Q: The target is the UPF0342 protein BR63_02195 from Clostridia, or possibly one domain of it: MVYDKAHELAKALRFSPEYRQFKEAKEKISRNPESQKILEDFHKKQLEIQTMQMLGKEIPPEKMREYEKMSEILNYHPSVREFLQAEYKIAQMFADIQKILAEALDLELPKNE

The starting antibody Fv is: VH: QVQLQESGPGLVAPSQSLSITCTVSGFSLVVNHVNWVRQPPGKGLEWLGMIWWNGNTAYNSALKSRLSISKDNSKSQVFLKMNSLHTDDTARYYCARLGLSEGRYWGQGTTLTVSS VL: DIVLTQSPASLSASVGETVTITCRASGNINNYLAWYQQKQGKSPQLLVYYASNLADGVPSRFSGSGSGTQYSLKINSLQPEDFGSYYCQHDNSFSYTFGGGTKLEIK

Structure prediction before any mutation:
């Protein structure tokens, strides 16, 4: 019964508009090496800054300036911008589902899910 | 193109809580951060705090115990909450996309009056 | 936290004059300083970023300079539309800091 419901949820997610948008955006990126490079560089910068924040380190202003420049470049690369938004929507759906499950079981989830 | 617009209650009694919403357009909260700044009547600008693209927050240390900033990326909204209001909290409240380069944008601000 | 001390607090000048507003930081801010103009009842508008870069659309009579802990905004040949308040601002990735402001009145 529990795992039957889990499979029903997985099916609903797979047919969701959010997942379809993510898959379409990911496929578009996969066909364009320039877009892949821009996305990889942007994710790497995000991870670098996020890691500094987790460690309580000050972020050098030059790294923030680089991040700001990269985020402005996305205005000229709509496929990368579209992918990042679709990626966020999927991540948010997953986080919402985990929260629903944790609340139902009176569990406290780690902040870094 | 880039716009930020604040919406708040206008008038609130002392000891109550403030909730202001910033609605943004022309840029994504998924990759940008937003700041809150206030300005009491006839006085200077005071930074309140910020929320990063990843949801991390930072606050003015003098106000930190009373402030909470959150957002909803899919609605393009950022929220400022402030507890235990005093009359000294009377000010114009701005949300802004700030940074280290020239791409800086301010909302028009919304006035909060804290009065009995 | 960095403290910005802005001077003078108020200033009166005539159209055509040149004025200078200063901003002193309590520690080295490595040129991460901006200048804003604020007209009464309006939001702040960026004039200068990274100490000396003019923002798009800002008249060339505005200029920023300085380094380390000492920064200045210079307005050559004042125009009537330059009336208003001016603020310096710095950030350090954890907080923002504003100067106390300078009110510029045109005679």
């Amino acid at each position: 019964m529990v795992y039957d419901k889990a499979h029903e949820l997985a099916k609903a997610l797979r047919f969701s508009p959010e997942y379809r948008q993510f898959k379409e955006a990911k496929e578009k990126i996969s066909r364009n090496p320039e877009s892949q490079k821009i996305l990889e560089d942007f994710h790497k910068k995000q991870l670098e800054i996020q890691t500094m924040q987790m460690l309580g380190k000050e972020i050098p202003p030059e790294k923030m300036r680089e991040y700001e420049k990269m985020s402005e470049i996305l205005n000229y690369h709509p496929s990368v911008r579209e992918f990042l938004q679709a990626e966020y929507k999927i991540a948010q759906m997953f986080a919402d589902i985990q929260k629903i499950l944790a609340e139902a079981l009176d569990l406290e989830l780690p902040k870094n899910e | 193109q880039v716009q930020l617009q604040e919406s708040g209650p206008g008038l609130v009694a002392p000891s109550q809580s403030l909730s202001i919403t910033c609605t943004v357009s022309g840029f994504s909260l998924v990759v940008n951060h937003v700041n809150w700044v206030r300005q009491p009547p006839g006085k200077g600008l005071e930074w309140l705090g910020m929320i990063w693209w990843n949801g991390n927050t930072a606050y003015n240390s003098a106000l930190k115990s009373r402030l909470s900033i959150s957002k909803d990326n899919s609605k393009s909204q950022v929220f400022l909450k402030m507890n235990s209001l005093h009359t000294d909290d009377t000010a114009r409240y701005y949300c802004a996309r700030l940074g280290l380069s020239e791409g800086r944008y301010w909302g028009q601000g919304t006035t909060l009056t804290v009065s009995s | 936290d960095i403290v910005l001390t802005q001077s003078p607090a108020s200033l009166s000048a005539s159209v055509g004059e040149t004025v200078t507003i200063t901003c002193r930081a309590s520690g080295n801010i490595n040129n991460y300083l901006a200048w804003y103009q604020q007209k009464q009842g309006k939001s702040p508008q960026l004039l200068v970023y990274y100490a000396s870069n003019l923002a798009d659309g800002v008249p060339s009579r505005f200029s920023g300079s300085g380094s380390g802990t000492q920064y200045s905004l210079k307005i050559n040949s004042l125009q009537p539309e330059d009336f208003g308040s001016y603020y310096c601002q710095h950030d350090n990735s954890f907080s923002y800091t504003f100067g106390g402001g300078t009110k510029l009145e045109i005679k």

A: Every structure and binding effect discussed here is predicted by computer, not measured.

Q: With the heavy chain (HC), light chain (LC) and target each numbered sequentially, what does HC V31S do? This CDR-H1 valine rests against target F42 and L74, and its backbone hydrogen-bonds to Y67.

A: It is predicted to be strongly deleterious, so the starting design remains the template. No reliable pose emerges. Serine is probably too small and polar for this hydrophobic patch.

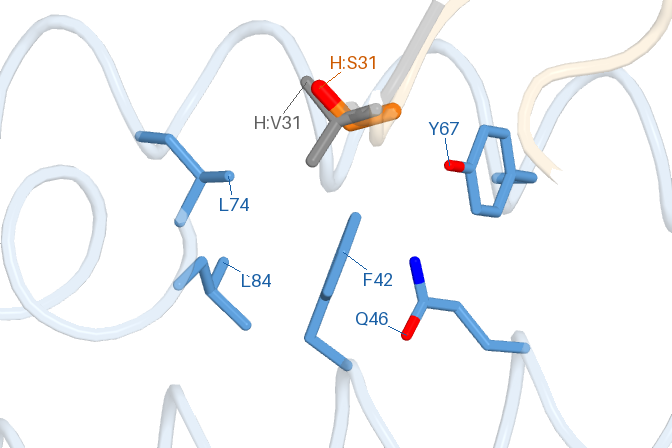
HC V31S overlaid on the earlier pose near target F42, Y67 and L74, with the old side chain gray, the new one orange and target residues blue. These views use one predicted model apiece and draw its polar contacts as dashes; some don't hold up in repeat predictions, and the text doesn't count them.

Q: HC R97, in CDR-H3, forms a salt bridge with target E72. What about R97K?

A: The variant is predicted to bind better and becomes the template. Lysine keeps the positive charge but makes no persistent target contact in this model, so the contacts leave the gain unexplained.

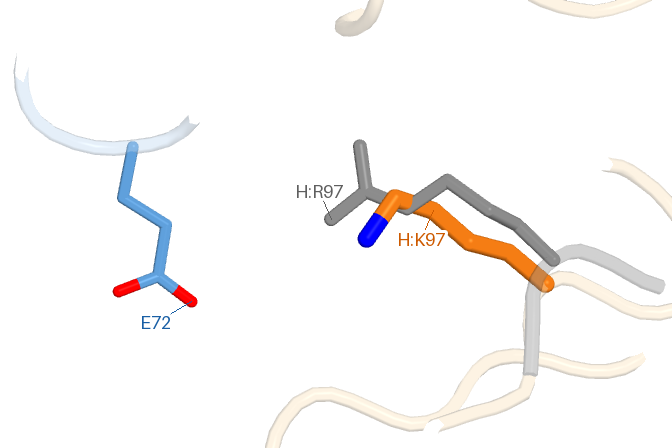
HC R97K beside target E72.

Q: HC L100, also in CDR-H3, lies against target P61, M64 and R65, with a backbone hydrogen bond to E68. How does L100G fare?

A: Predicted binding is far worse, and leucine stays. The antibody adopts a different pose, with the glycine only grazing target N75 and Y76. Removing the side chain likely costs a hydrophobic anchor and loosens the loop.

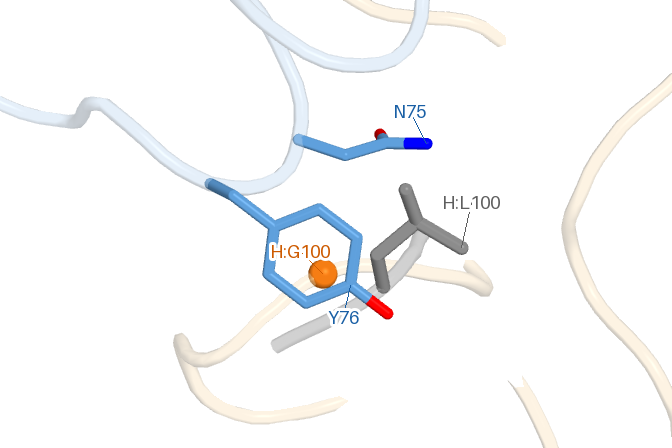
HC L100G near target N75 and Y76, with the old binder overlaid on the new pose.

Q: In CDR-L3, LC S93 touches target I59 and hydrogen-bonds to its backbone. What happens with S93E?

A: This substitution is predicted to be deleterious and is dropped. Glutamate finds no lasting contact, although HC S101 gains a hydrogen bond to target E68. A longer, negative side chain may be unwelcome near target E58 and hydrophobic I59.

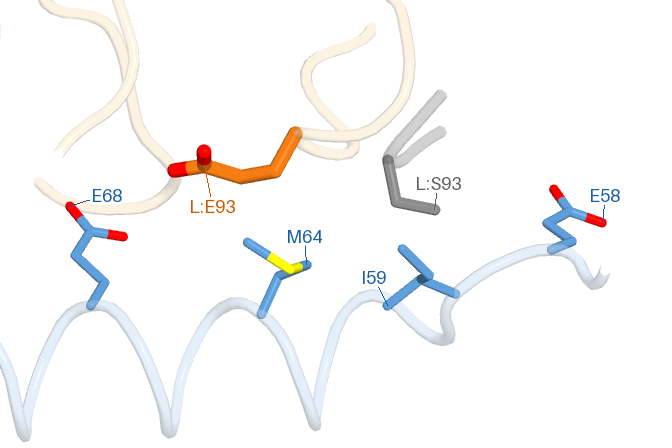
LC S93E with target E58, I59, M64 and E68.

Q: Back at HC V31, with its contacts to target F42, L74 and Y67, what does V31D do?

A: It is predicted to bind far worse, again without a dependable pose, so valine is kept. Burying a charge is costly, and together with the serine result this suggests the site needs a nonpolar side chain.

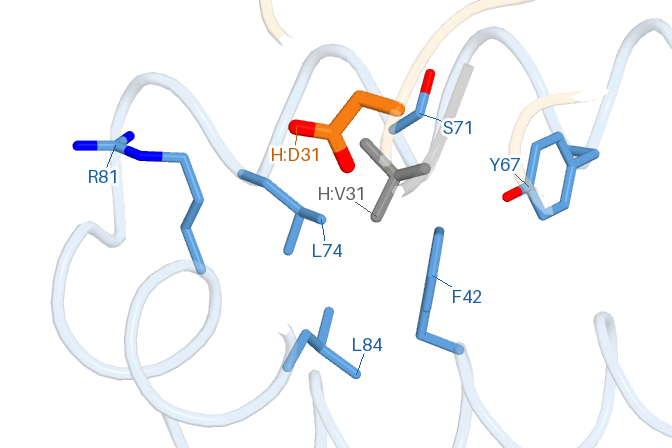
HC V31D overlaid on the earlier pose near target F42, Y67 and L74.

Q: LC F94, in CDR-L3, leans on target G56, K57 and E58. What is the effect of F94S?

A: The step is predicted to be beneficial, and the template takes it on. Serine has no regular contact with the target. Perhaps the bulky ring gains little from this charged stretch, though the contacts alone do not account for the improvement.

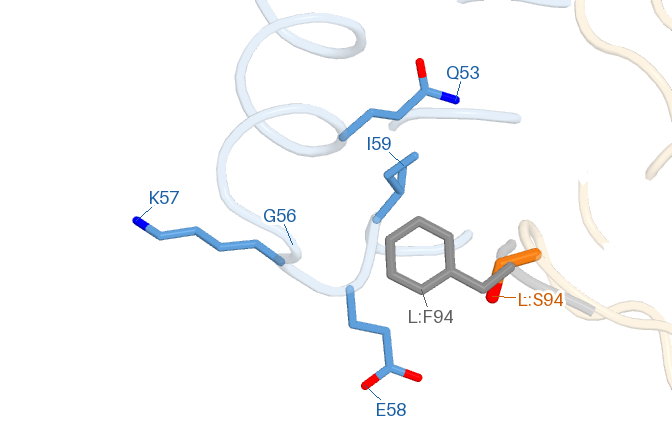
LC F94S beside target G56, K57 and E58.

Q: HC N54, in CDR-H2, hydrogen-bonds to target Q50 and Q53. What about N54L?

A: The prediction is for much worse binding, which leaves the template unchanged. Leucine touches target Q50 but cannot replace the hydrogen bonds, the likely cause. Contacts also fall away between HC H33 and target M64, HC N56 and target Q53, and HC L100 and target R65. New ones with target E58, I59 and E68 do not compensate.

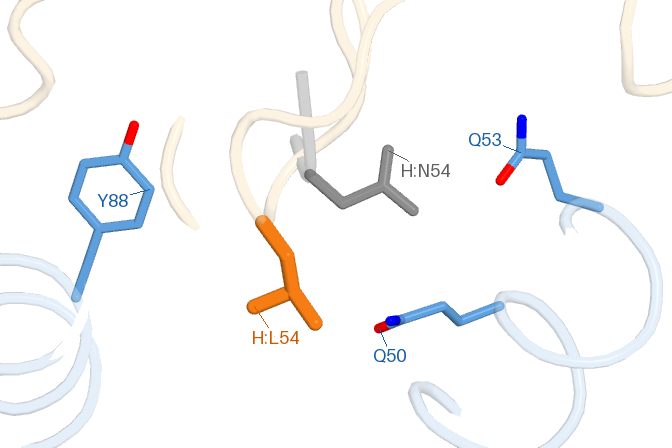
HC N54L with target Q50 and Q53.

Q: Its neighbor HC W53 sits against target Q46, I49 and Y67. How does W53T do?

A: It is predicted to bind worse and is not kept. Threonine touches and hydrogen-bonds to target Y67 but seems too short to reach Q46 and I49. The backbone bond from HC V31 also moves from target Y67 to S71, and HC N54 loses its bond to target Q50.

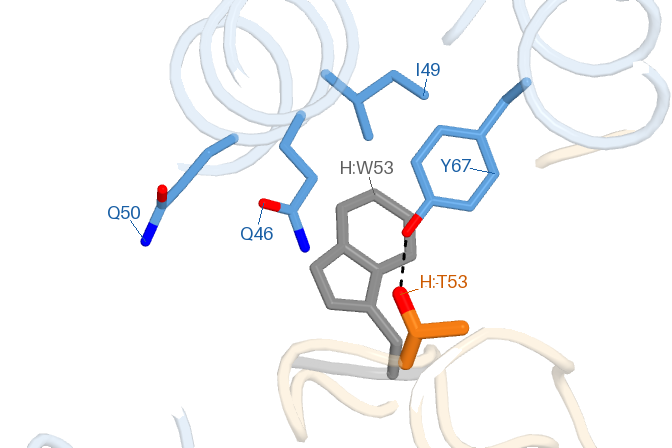
HC W53T with target Q46, I49 and Y67.

Q: And HC W53H, replacing that same tryptophan against target Q46, I49 and Y67?

A: That is predicted to be neutral, so the template retains tryptophan. Histidine preserves those contacts and adds a hydrogen bond to target Y67. A smaller aromatic ring apparently covers this surface well enough.

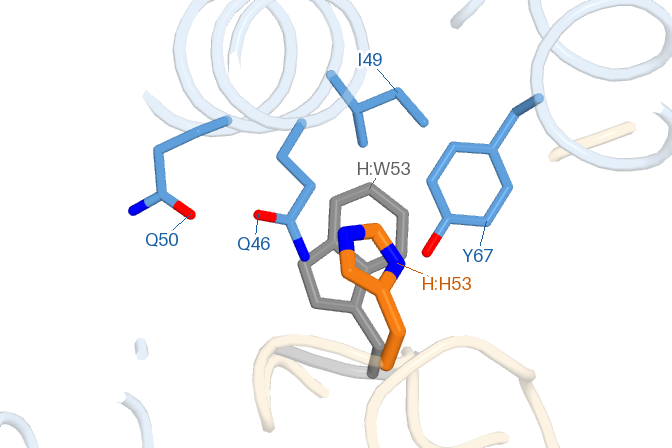
HC W53H with target Q46, I49 and Y67.

Q: HC L100 contacts target P61, M64 and R65 and bonds to E68 through its backbone. What does L100I do?

A: Predicted binding hardly changes, and leucine remains. Isoleucine keeps target R65 and the backbone bond but loses P61 and M64, while HC S101 gains a hydrogen bond to target E68. Unlike glycine, it probably supplies enough bulk to seat the loop.

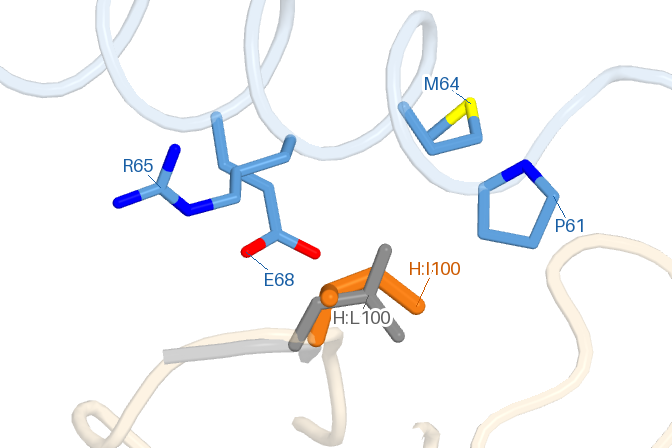
HC L100I with target P61, M64, R65 and E68.

Q: LC Y32, in CDR-L1, lies on target P61. What comes of Y32K?

A: A strongly deleterious effect is predicted, so tyrosine stays. Lysine still reaches target P61, but HC H33, W53 and N54 lose their respective contacts with target M64, I49 and Q50. A flat ring against the proline may steady the whole interface in a way a flexible chain cannot.

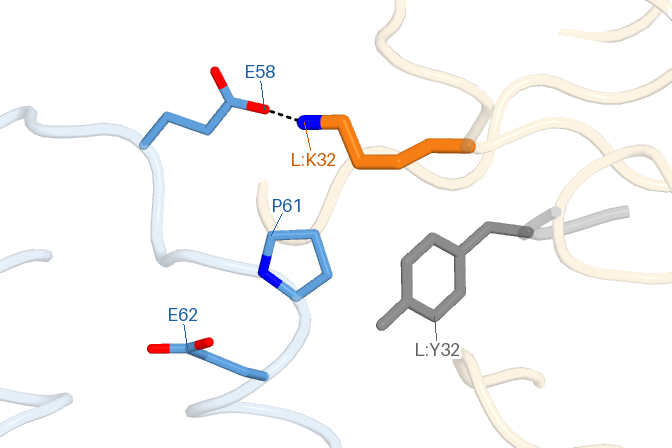
LC Y32K with target E58, P61 and E62.

Q: LC S93 now touches target I59 and M64, and still bonds to the I59 backbone. What about S93G?

A: It is predicted to bind about as well as the template, which keeps serine. Glycine only brushes target I59 and M64, and HC H33 loses contact with target M64. The serine's hydrogen bond therefore appears dispensable.

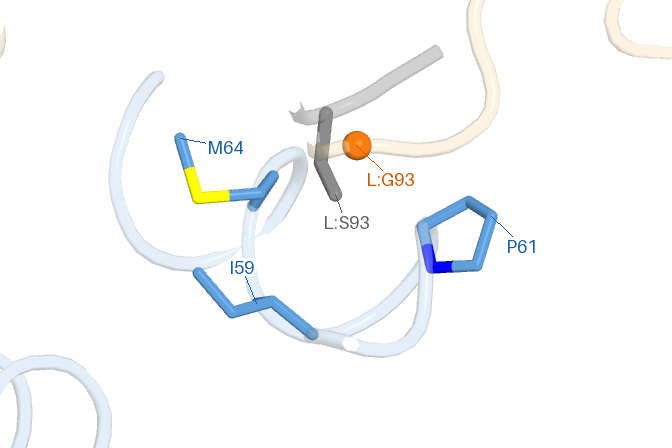
LC S93G with target I59, P61 and M64.

Q: HC V30, in CDR-H1, nestles against target L84, Q85 and Y88. How does V30K fare?

A: Binding is predicted to be far worse, and the substitution is discarded. No trustworthy pose is found. A long, charged side chain plausibly fits poorly against this largely hydrophobic helix face.

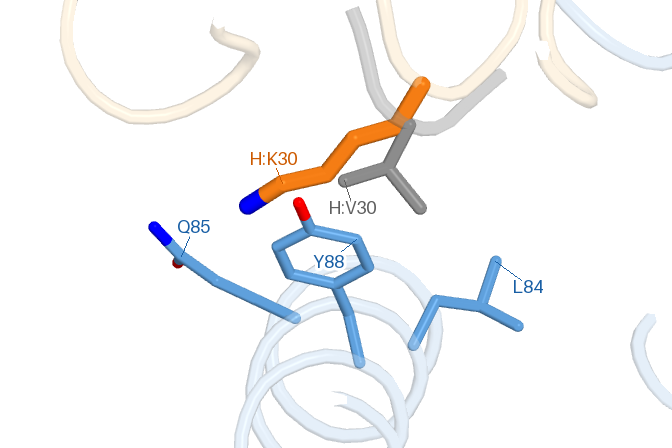
HC V30K with target L84, Q85 and Y88.

Q: HC W52, in CDR-H2, contacts target Q53, I59 and M64. What is the result of W52F?

A: This is predicted to be beneficial and joins the template. Phenylalanine gives up target Q53 but keeps I59 and M64. The smaller, wholly nonpolar ring may fit these hydrophobic residues more comfortably.

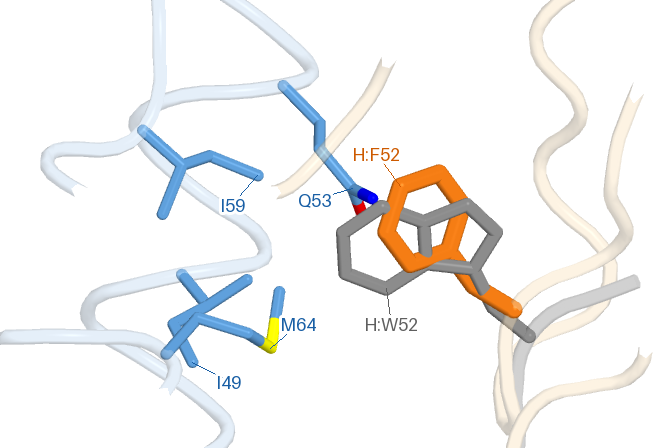
HC W52F with target Q53, I59 and M64.

Q: HC G99, in CDR-H3, makes only glancing contact with target E68. What does G99I do?

A: The variant is predicted to bind far worse, so glycine is retained. Isoleucine likewise just skims target E68, but the pose shifts and LC S93 loses contact with target M64. The loop may need glycine's small size or its backbone freedom.

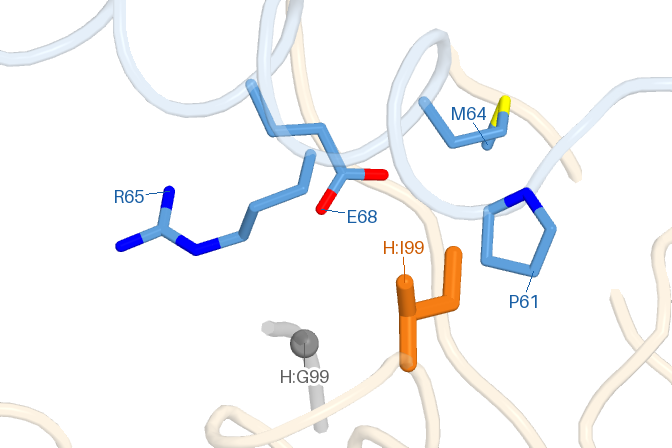
HC G99I with target P61, M64, R65 and E68.

Q: HC W53 still rests on target Q46, I49 and Y67. What about W53Y?

A: The predicted effect is neutral, and tryptophan stays. Tyrosine holds the same contacts and adds a hydrogen bond to the backbone of target Q46. As with histidine, the ring seems to matter more than an extra bond.

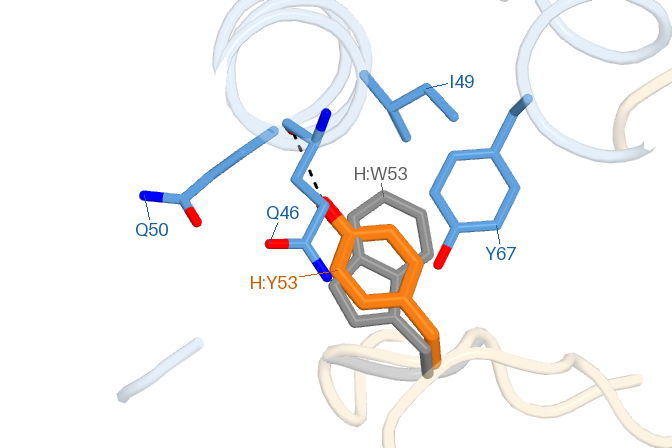
HC W53Y with target Q46, I49 and Y67.

Q: LC S93 bonds to the backbone of target I59 and touches I59 and M64. How does S93I do?

A: Worse binding is predicted, and the template is unchanged. Isoleucine contacts target M64 but not I59. HC F52 loses target M64 and HC H33 loses target Y67, while framework HC K71 gains target Y88. Since glycine is tolerated and glutamate is not, crowding is a likelier explanation than the missing hydrogen bond.

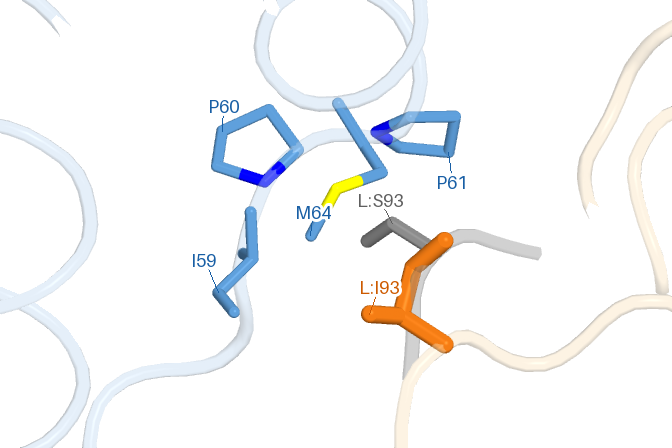
LC S93I with target I59, P61 and M64.

Q: Which design is best overall?

A: The template carrying HC R97K, HC W52F and LC F94S is predicted to bind far better than the start, with a confidently modelled interface. In this model, HC K97 does form a salt bridge with target E72. The sequence is: VH: QVQLQESGPGLVAPSQSLSITCTVSGFSLVVNHVNWVRQPPGKGLEWLGMIFWNGNTAYNSALKSRLSISKDNSKSQVFLKMNSLHTDDTARYYCAKLGLSEGRYWGQGTTLTVSS VL: DIVLTQSPASLSASVGETVTITCRASGNINNYLAWYQQKQGKSPQLLVYYASNLADGVPSRFSGSGSGTQYSLKINSLQPEDFGSYYCQHDNSSSYTFGGGTKLEIK

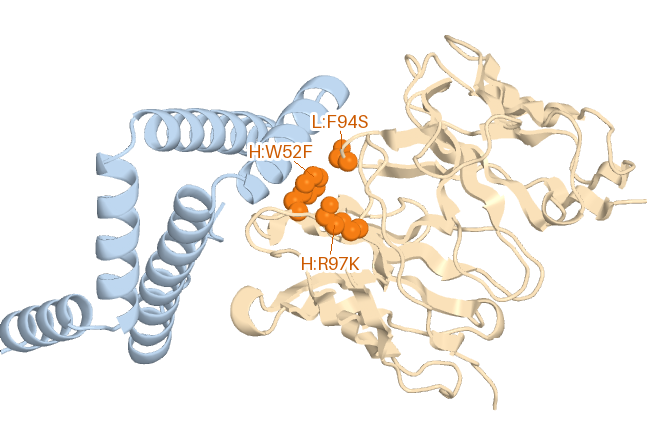
The whole final complex, with the target pale blue, the binder pale orange and side chains that differ from the start as orange spheres.

Q: What does this target want from a binder?

A: The predictions favor hydrophobic and aromatic contacts along its helices, supported by polar partners. Valines suit HC 30, against target Y88, and HC 31, against target F42. Phenylalanine is preferred to tryptophan at HC 52, on target I59 and M64, while tryptophan, histidine or tyrosine serves at HC 53, over target Q46, I49 and Y67. Leucine or isoleucine suits HC 100, by target R65, and tyrosine suits LC 32, on target P61.

They also favor asparagine at HC 54 for target Q50 and Q53, lysine at HC 97 near target E72, and small residues at HC 99, LC 93 and LC 94. They argue against charged replacements at HC 30, HC 31 or LC 32, a small polar residue at HC 31 or HC 53, glycine at HC 100, leucine at HC 54, and added bulk at HC 99 or LC 93.